The target was 5-carboxymethyl-2-hydroxymuconate isomerase from Moraxella atlantae.

Target sequence: MPHLIIETSQNLSIPDPERLMQQIHQALFATGQVKALNDLKSRLYQSKHSLVGDGCTAEHFIMVQLYLMAGRDAATIAHLCQVVADTIAQFFATHLPNNDPQKPLQICVNPVELGAQYTKRNVHI

Starting nanobody (VHH), numbered sequentially along the chain: QLQLVESGGGLVQAGGSMRLSCAASRNISDILMGWHRQAPGKQRELVAKIFLRYGSYADSVKGRFTISRDNTKNTVYLQMNSLKVEDTAVYYCAADDYSEGKLYWGQGTQVTVSS

Here is the predicted structure of the unmutated complex.
């Protein structure tokens, strides 16, 4: 059931966004905390306009909302957030190894509990 | 294409230890790797899986088996401790390369645990 909403600052270079989402899904699945790979659903949005502080630096950010079903303890939720953050960090280290140190990236992950009325229905189209 | 070759199987007494190896023909650092096993007359079951530094185990082997990898050798390991007769099976290495949409299997290695 986890959903990921990945939002980035404007103009962040992401060489292969589908590969990034795939790696996040595989990392979460490898923890054993997700029953099926197909339960994971991600989308990535790049902001059309964004601002960090007063705008004087070329800083970037990624903000992830990680939607989870209720019932996990706090330590497990914290671990899943760290898995997402570390996977994103590793992706950029691997695919942009000559990153400019003047353009830092902050990776933020916020867990969100899905409400009790959350509904999933499967159909064929 | 990705080729997987398992090694390290054999005969071991109950309570003993054994380490399986799976050599990959190319870089596996960003590939979900796993070990599965199939006992006679049973379906193949997942034993352990690993992606990056994250891994998990079937309940039947938790605390006894450890999956690890050496990316410089393109190799995945399964350390099996406190072996039981019910661990007797053919053990298969698997690679789930999501970028290709393919699941790769090795040919398997026999592990036999005698009482």
């Amino acid at each position: 059931m986890p959903h990921l909403i990945i939002e980035t600052s404007q103009n962040l270079s992401i060489p292969d966004p589908e590969r990034l989402m795939q790696q996040i899904h595989q990392a979460l699945f490898a923890t054993g905390q997700v029953k099926a790979l197909n339960d994971l659903k991600s989308r990535l949005y790049q902001s059309k306009h964004s601002l960090v502080g007063d705008g004087c630096t070329a800083e970037h950010f990624i903000m992830v909302q990680l939607y989870l079903m209720a019932g996990r303890d706090a330590a497990t939720i914290a671990h899943l957030c760290q898995v997402v953050a570390d996977t994103i960090a590793q992706f950029f280290a691997t695919h942009l190894p000559n990153n400019d140190p003047q353009k830092p990236l902050q990776i933020c992950v916020n867990p969100v509990e899905l409400g009790a009325q959350y509904t999933k229905r499967n159909v064929h189209i | 294409q990705l080729q997987l070759v398992e090694s390290g199987g054999g005969l071991v007494q109950a309570g003993g230890s054994m380490r399986l190896s799976c050599a990959a023909s190319r870089n596996i650092s960003d590939i979900l790797m796993g070990w599965h096993r199939q006992a006679p007359g049973k379906q193949r079951e997942l034993v352990a899986k690993i992606f990056l530094r994250y891994g998990s185990y079937a309940d039947s082997v938790k605390g006894r088996f450890t999956i690890s990898r050496d990316n410089t050798k393109n190799t995945v390991y399964l350390q099996m401790n406190s072996l039981k007769v019910e661990d007797t099976a053919v053990y298969y290495c698997a690679a789930d390369d999501y970028s290709e949409g393919k699941l790769y299997w090795g040919q398997g290695t026999q592990v036999t645990v005698s009482s």

All structures here were modeled, and every effect on binding was predicted from them rather than measured.

The first step, Y98M, replaced a CDR3 tyrosine that rested against target Gln22. Computed binding stayed about level, and the starting design remained the incumbent. Met98 reached target Gln22, Gln26 and Leu37, suggesting that a long, flexible side chain could stand in for the ring.

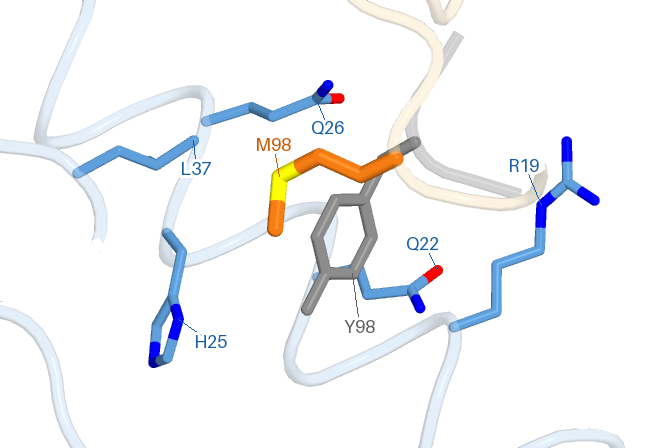
Y98M near target Arg19, Gln22, His25, Gln26 and Leu37, with the old side chain gray, the new one orange and target residues blue. Dashes in these pictures mark polar contacts in a single prediction; the text follows the consensus of the predictions, so the two can differ.

S99Q lengthened the next CDR3 residue, a serine that only grazed target Arg19 and Gln22. The swap was expected neither to help nor to hurt and was set aside. Gln99 stayed just as loosely engaged, its amide apparently finding no useful partner.

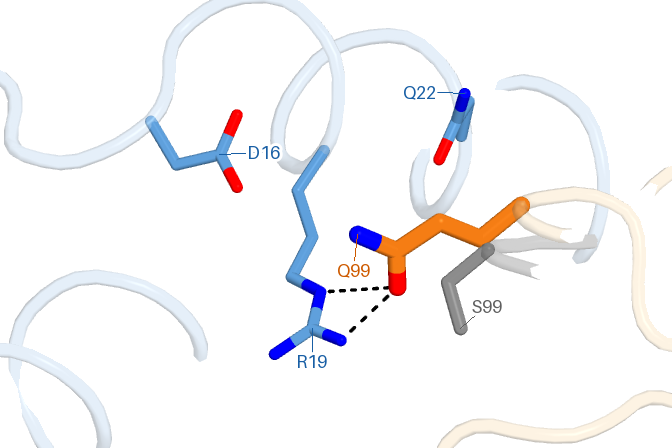
S99Q beside target Asp16, Arg19 and Gln22.

In CDR2, Y54F removed the hydroxyl from a tyrosine that lay against target Ala27, His79 and Val83 and hydrogen-bonded to Asp86. The variant underperformed the incumbent in silico and was dropped. It could not be placed reliably on the target, so its contacts were unknown. Because the ring was preserved, the hydroxyl probably contributed, perhaps through its bond to Asp86.

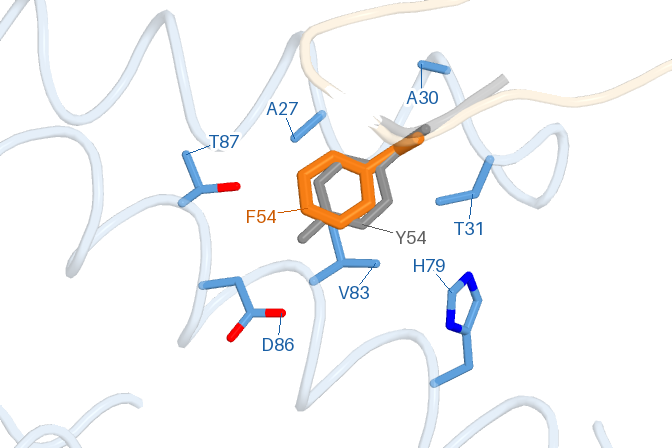
Y54F among target Ala27, His79, Val83 and Asp86.

R53Q put a neutral amide in place of the CDR2 arginine that formed a salt bridge with target Asp86. Predicted binding was stronger, and the variant became the incumbent. Gln53 made only marginal contact with target Asp86 and Gln90, so the contacts did not explain the gain. One possibility was that the salt bridge had not repaid the cost of ordering a long, charged side chain and stripping away its water.

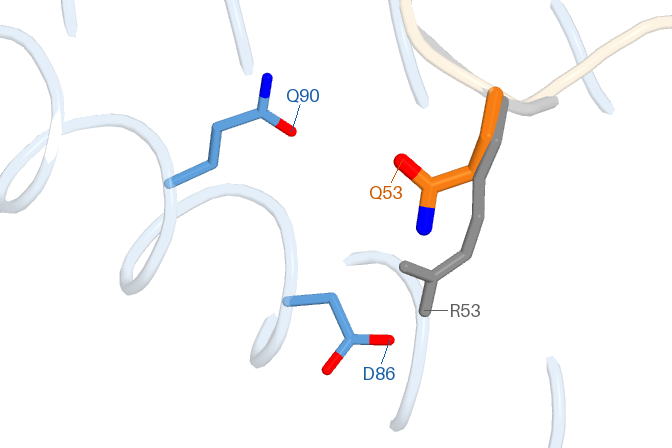
R53Q with target Asp86 and Gln90.

Y98M was then applied to the design carrying Gln53, in which binder Tyr98 touched target Gln22 and Leu37. The variant performed on a par with the incumbent in silico and was not kept. Met98 added target Gln26 to those contacts, but seemingly offered packing no more valuable than the ring's.

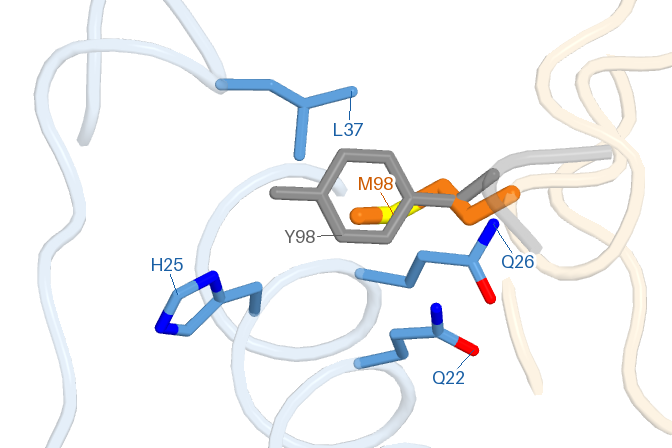
Y98M with target Gln22, His25, Gln26 and Leu37.

S56P altered a CDR2 serine that hydrogen-bonded to the backbone of target Ala30 through both its own backbone and its side chain. The swap was predicted to destabilize the complex severely and was rejected. No dependable binding geometry emerged. Proline lacks both a backbone NH and a hydroxyl and restricts the shape of the chain, so it probably disrupted this pairing.

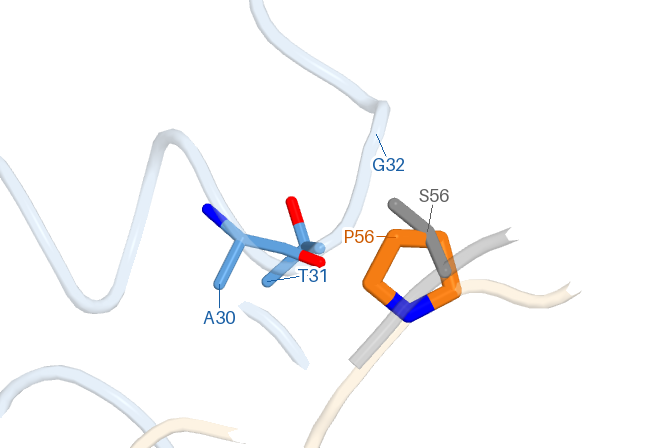
S56P next to target Ala30, Thr31 and Gly32.

In CDR1, D30L exchanged the aspartate that formed a salt bridge with target Arg19 for a nonpolar residue of similar shape. Computed binding went down, and the incumbent stood. Leu30 settled against target Gln23 and Thr94. Elsewhere, binder Leu52 gained contact with target Thr87, and binder Tyr54 regained its contact with target His79 and its hydrogen bond to Asp86, while binder Lys49 lost its hydrogen bond to the backbone of target Phe29. The additions apparently did not make up for that bond and the salt bridge.

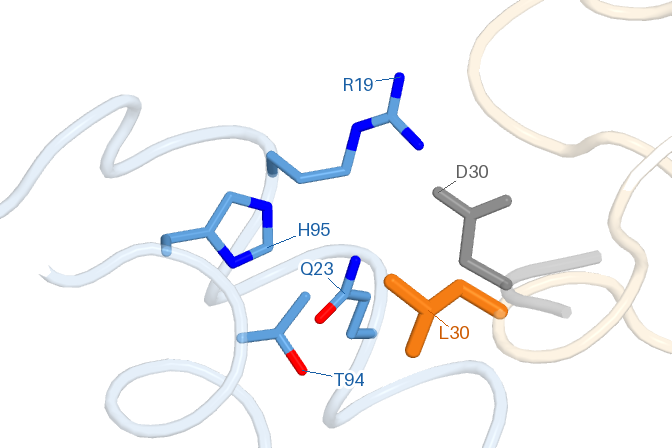
D30L amid target Arg19, Gln23, Thr94 and His95.

Y98N placed a short amide where the binder's tyrosine leaned on target Gln22 and Leu37. Predicted binding was weaker, so the tyrosine stayed. Asn98 merely brushed target Gln22, Gln26 and Leu37. Since methionine had been tolerated, the likely problem was too little reach and packing surface, rather than the absence of a ring.

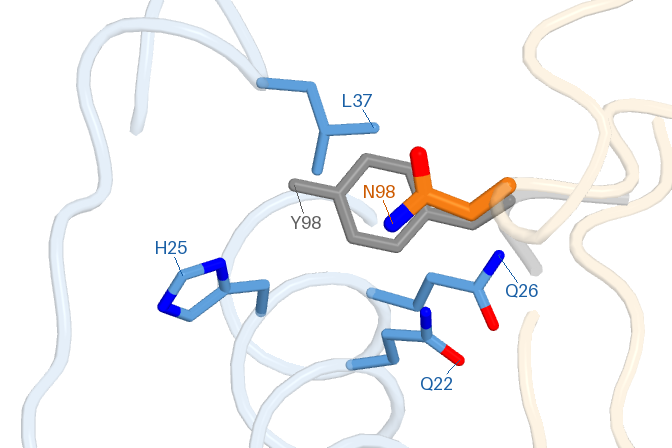
Y98N facing target Gln22, His25, Gln26 and Leu37.

S99A took the hydroxyl off binder Ser99, which sat at the fringe of target Arg19 and Gln22. Computed binding hardly moved, and the swap was not carried forward. Ala99 kept the same faint contacts, implying that the hydroxyl did little at the interface.

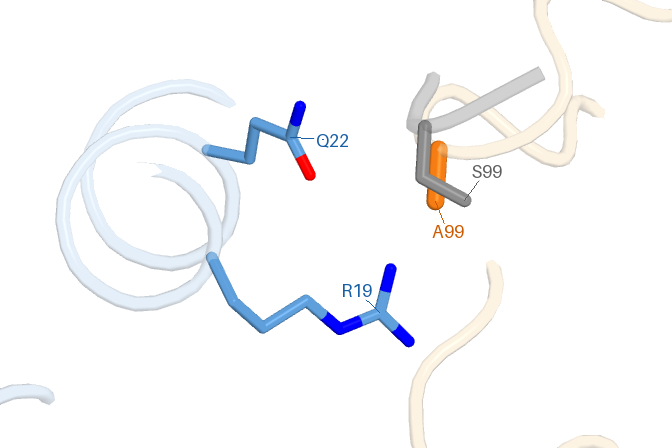
S99A beside target Arg19 and Gln22.

The next step, F51T, replaced a CDR2 phenylalanine whose ring covered Gln23, Gln26 and Ala27 on a target helix. The variant underperformed by a wide margin in silico and was discarded. Its position on the target was uncertain. A small, polar threonine probably could not cover the patch formed by the alanine and the two glutamine side chains.

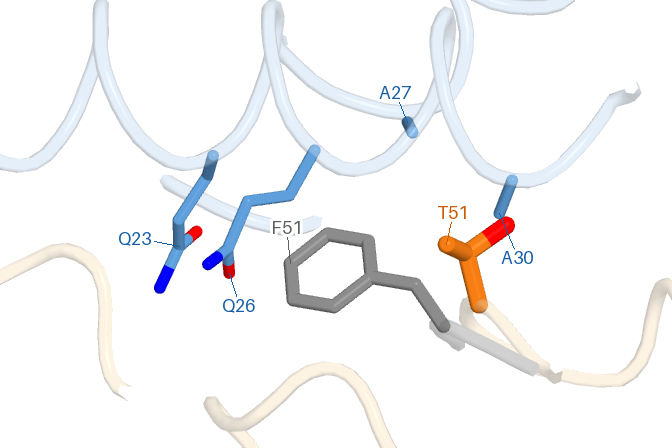
F51T laid onto the earlier design's pose, with target Gln23, Gln26, Ala27 and Ala30.

Y98F removed the hydroxyl from binder Tyr98, still in contact with target Gln22 and Leu37. Predicted binding was essentially unchanged, and the incumbent was retained. Phe98 touched the same residues, consistent with a site that used the ring's surface and had little need of the hydroxyl.

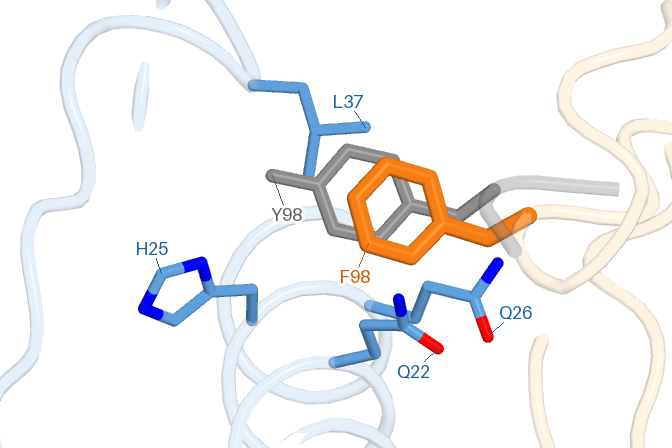
Y98F near target Gln22, His25, Gln26 and Leu37.

F51L substituted a branched aliphatic side chain for the binder ring that lay across target Gln23, Gln26 and Ala27. This swap was expected to hurt greatly, and Phe51 was kept. Modeling gave no trustworthy arrangement of the complex. Together with the threonine result, this suggested that hydrophobicity alone was insufficient and that the patch favored a broad, flat ring.

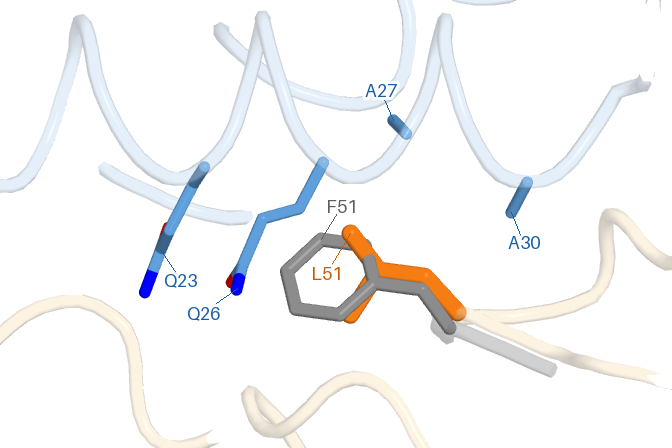
F51L with target Gln23, Gln26, Ala27 and Ala30.

Y54L made a similar exchange at binder Tyr54, which in the incumbent rested on target Ala27 and Val83. Computed binding fell steeply, and the variant was dropped. It had no reliable placement from which to read contacts. Phenylalanine had also hurt, though less and in the starting design, so both ring and hydroxyl probably mattered. The hydroxyl's role remained unclear, as the incumbent lacked the hydrogen bond to target Asp86.

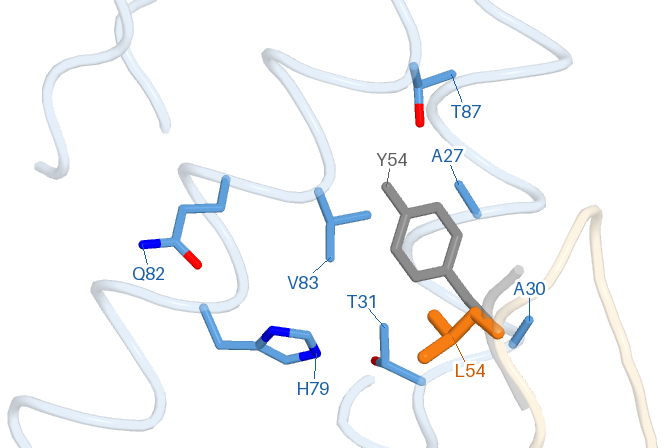
Y54L laid onto the earlier design's pose, with target Ala27, Ala30, Thr31, His79 and Val83.

G55S added a small side chain to a CDR2 glycine that skimmed target Ala30 and Thr31. The variant outperformed the incumbent in silico and replaced it, now carrying R53Q+G55S. Ser55 touched the same residues just as lightly, leaving the gain unexplained by contacts. Serine is less flexible than glycine and may have steadied the loop between binder Tyr54 and Ser56.

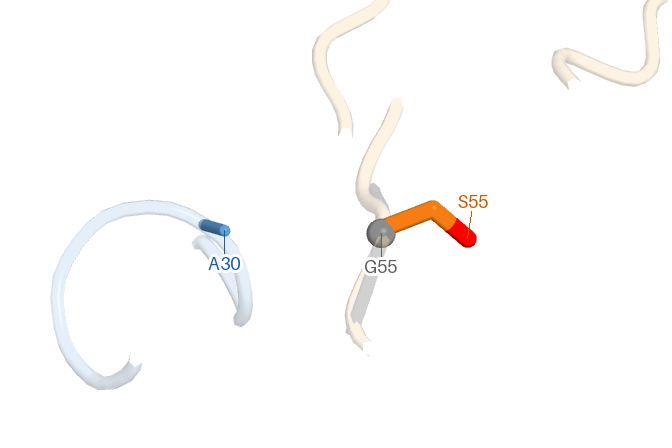
G55S next to target Ala30.

S99A was repeated on this incumbent, where binder Ser99 still made only glancing contact with target Arg19 and Gln22. The predicted stability of the complex held steady, and serine was retained. Ala99 was equally peripheral, again suggesting that this side chain contributed little.

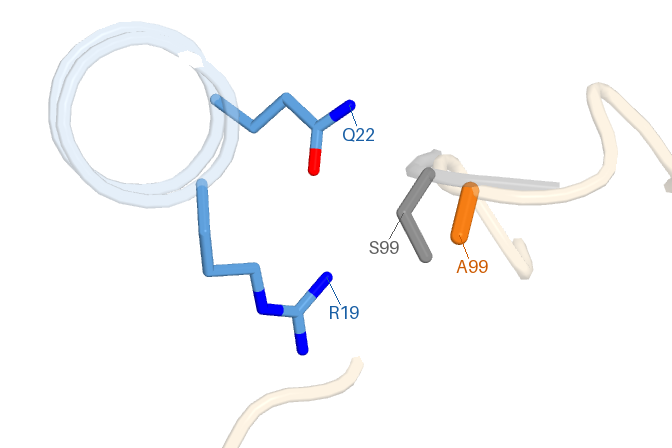
S99A with target Arg19 and Gln22.

D30E lengthened by one methylene the CDR1 acid that paired with target Arg19. Computed binding went up sharply, and the swap joined the incumbent. Glu30 preserved the salt bridge and added hydrogen bonds to target Gln23 and His95. The extra reach probably let the carboxylate engage more of this polar cluster, to which leucine had offered neither charge nor side-chain hydrogen bonds.

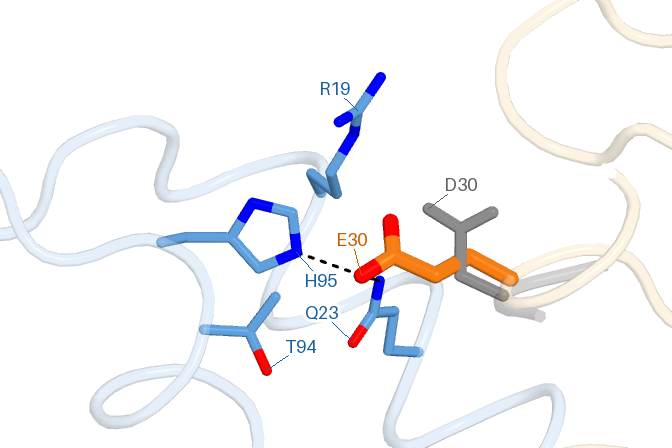
D30E amid target Arg19, Gln23, Thr94 and His95.

Y98Q introduced glutamine where binder Tyr98 now lay against target Gln22, Gln26 and Leu37. The variant roughly matched the incumbent in silico and was not adopted. Gln98 maintained those contacts, which suggested that asparagine had suffered from its shortness more than from its polarity.

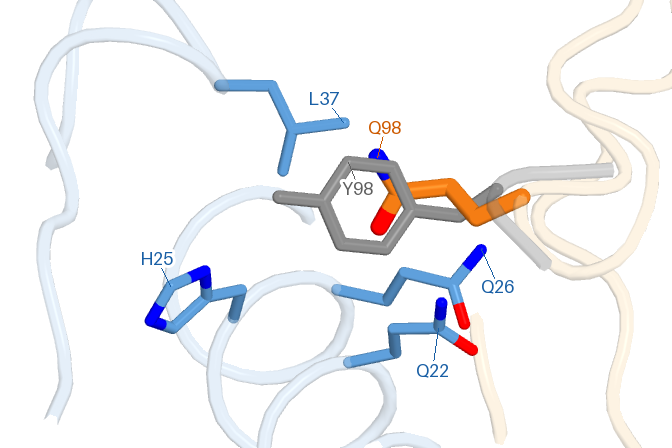
Y98Q facing target Gln22, His25, Gln26 and Leu37.

The best design of the series carried D30E+R53Q+G55S. Its predicted binding was far stronger than that of the start, and its interface was modeled with confidence.

Final sequence: QLQLVESGGGLVQAGGSMRLSCAASRNISEILMGWHRQAPGKQRELVAKIFLQYSSYADSVKGRFTISRDNTKNTVYLQMNSLKVEDTAVYYCAADDYSEGKLYWGQGTQVTVSS

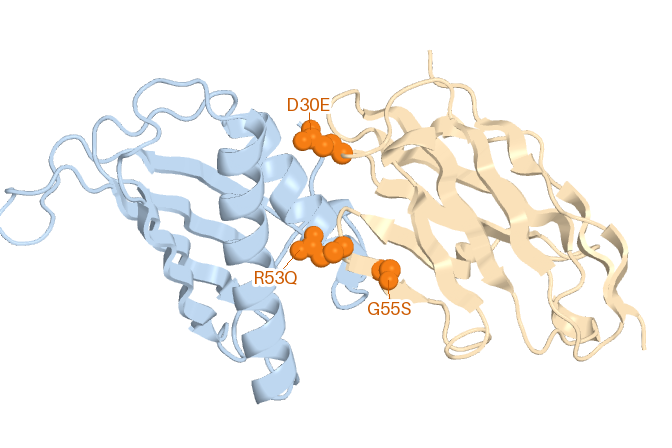
The whole final complex, with the target pale blue, the binder pale orange and the side chains changed by D30E+R53Q+G55S as orange spheres.

Overall, the predictions favored a binder that met this largely helical site with an aromatic CDR2. Binder Phe51 covered target Gln23, Gln26 and Ala27, binder Tyr54 lay on target Ala27, Ala30, Thr31 and Val83, and binder Ser56 hydrogen-bonded to the target backbone at Ala30 and Gly32. In the same loop, serine was preferred to glycine at position 55, and glutamine to arginine at 53, where it hydrogen-bonded to target Gln90 in the final model. In CDR1, position 30 did best with an acid long enough to reach target Arg19, Gln23 and His95 together. Binder Leu32 and Lys49 also contacted target Phe29, and the backbone of binder Asp96 bonded to target Gln26, but these positions were not varied.

The tested CDR3 positions were more permissive: 98 accepted tyrosine, phenylalanine, methionine or glutamine, all long enough to pack against the target, and 99 was indifferent among serine, alanine and glutamine. The predictions argued against replacing either CDR2 ring with a smaller side chain, removing the hydroxyl of binder Tyr54, placing proline at 56, trading the acid at 30 for leucine, or shortening 98 to asparagine.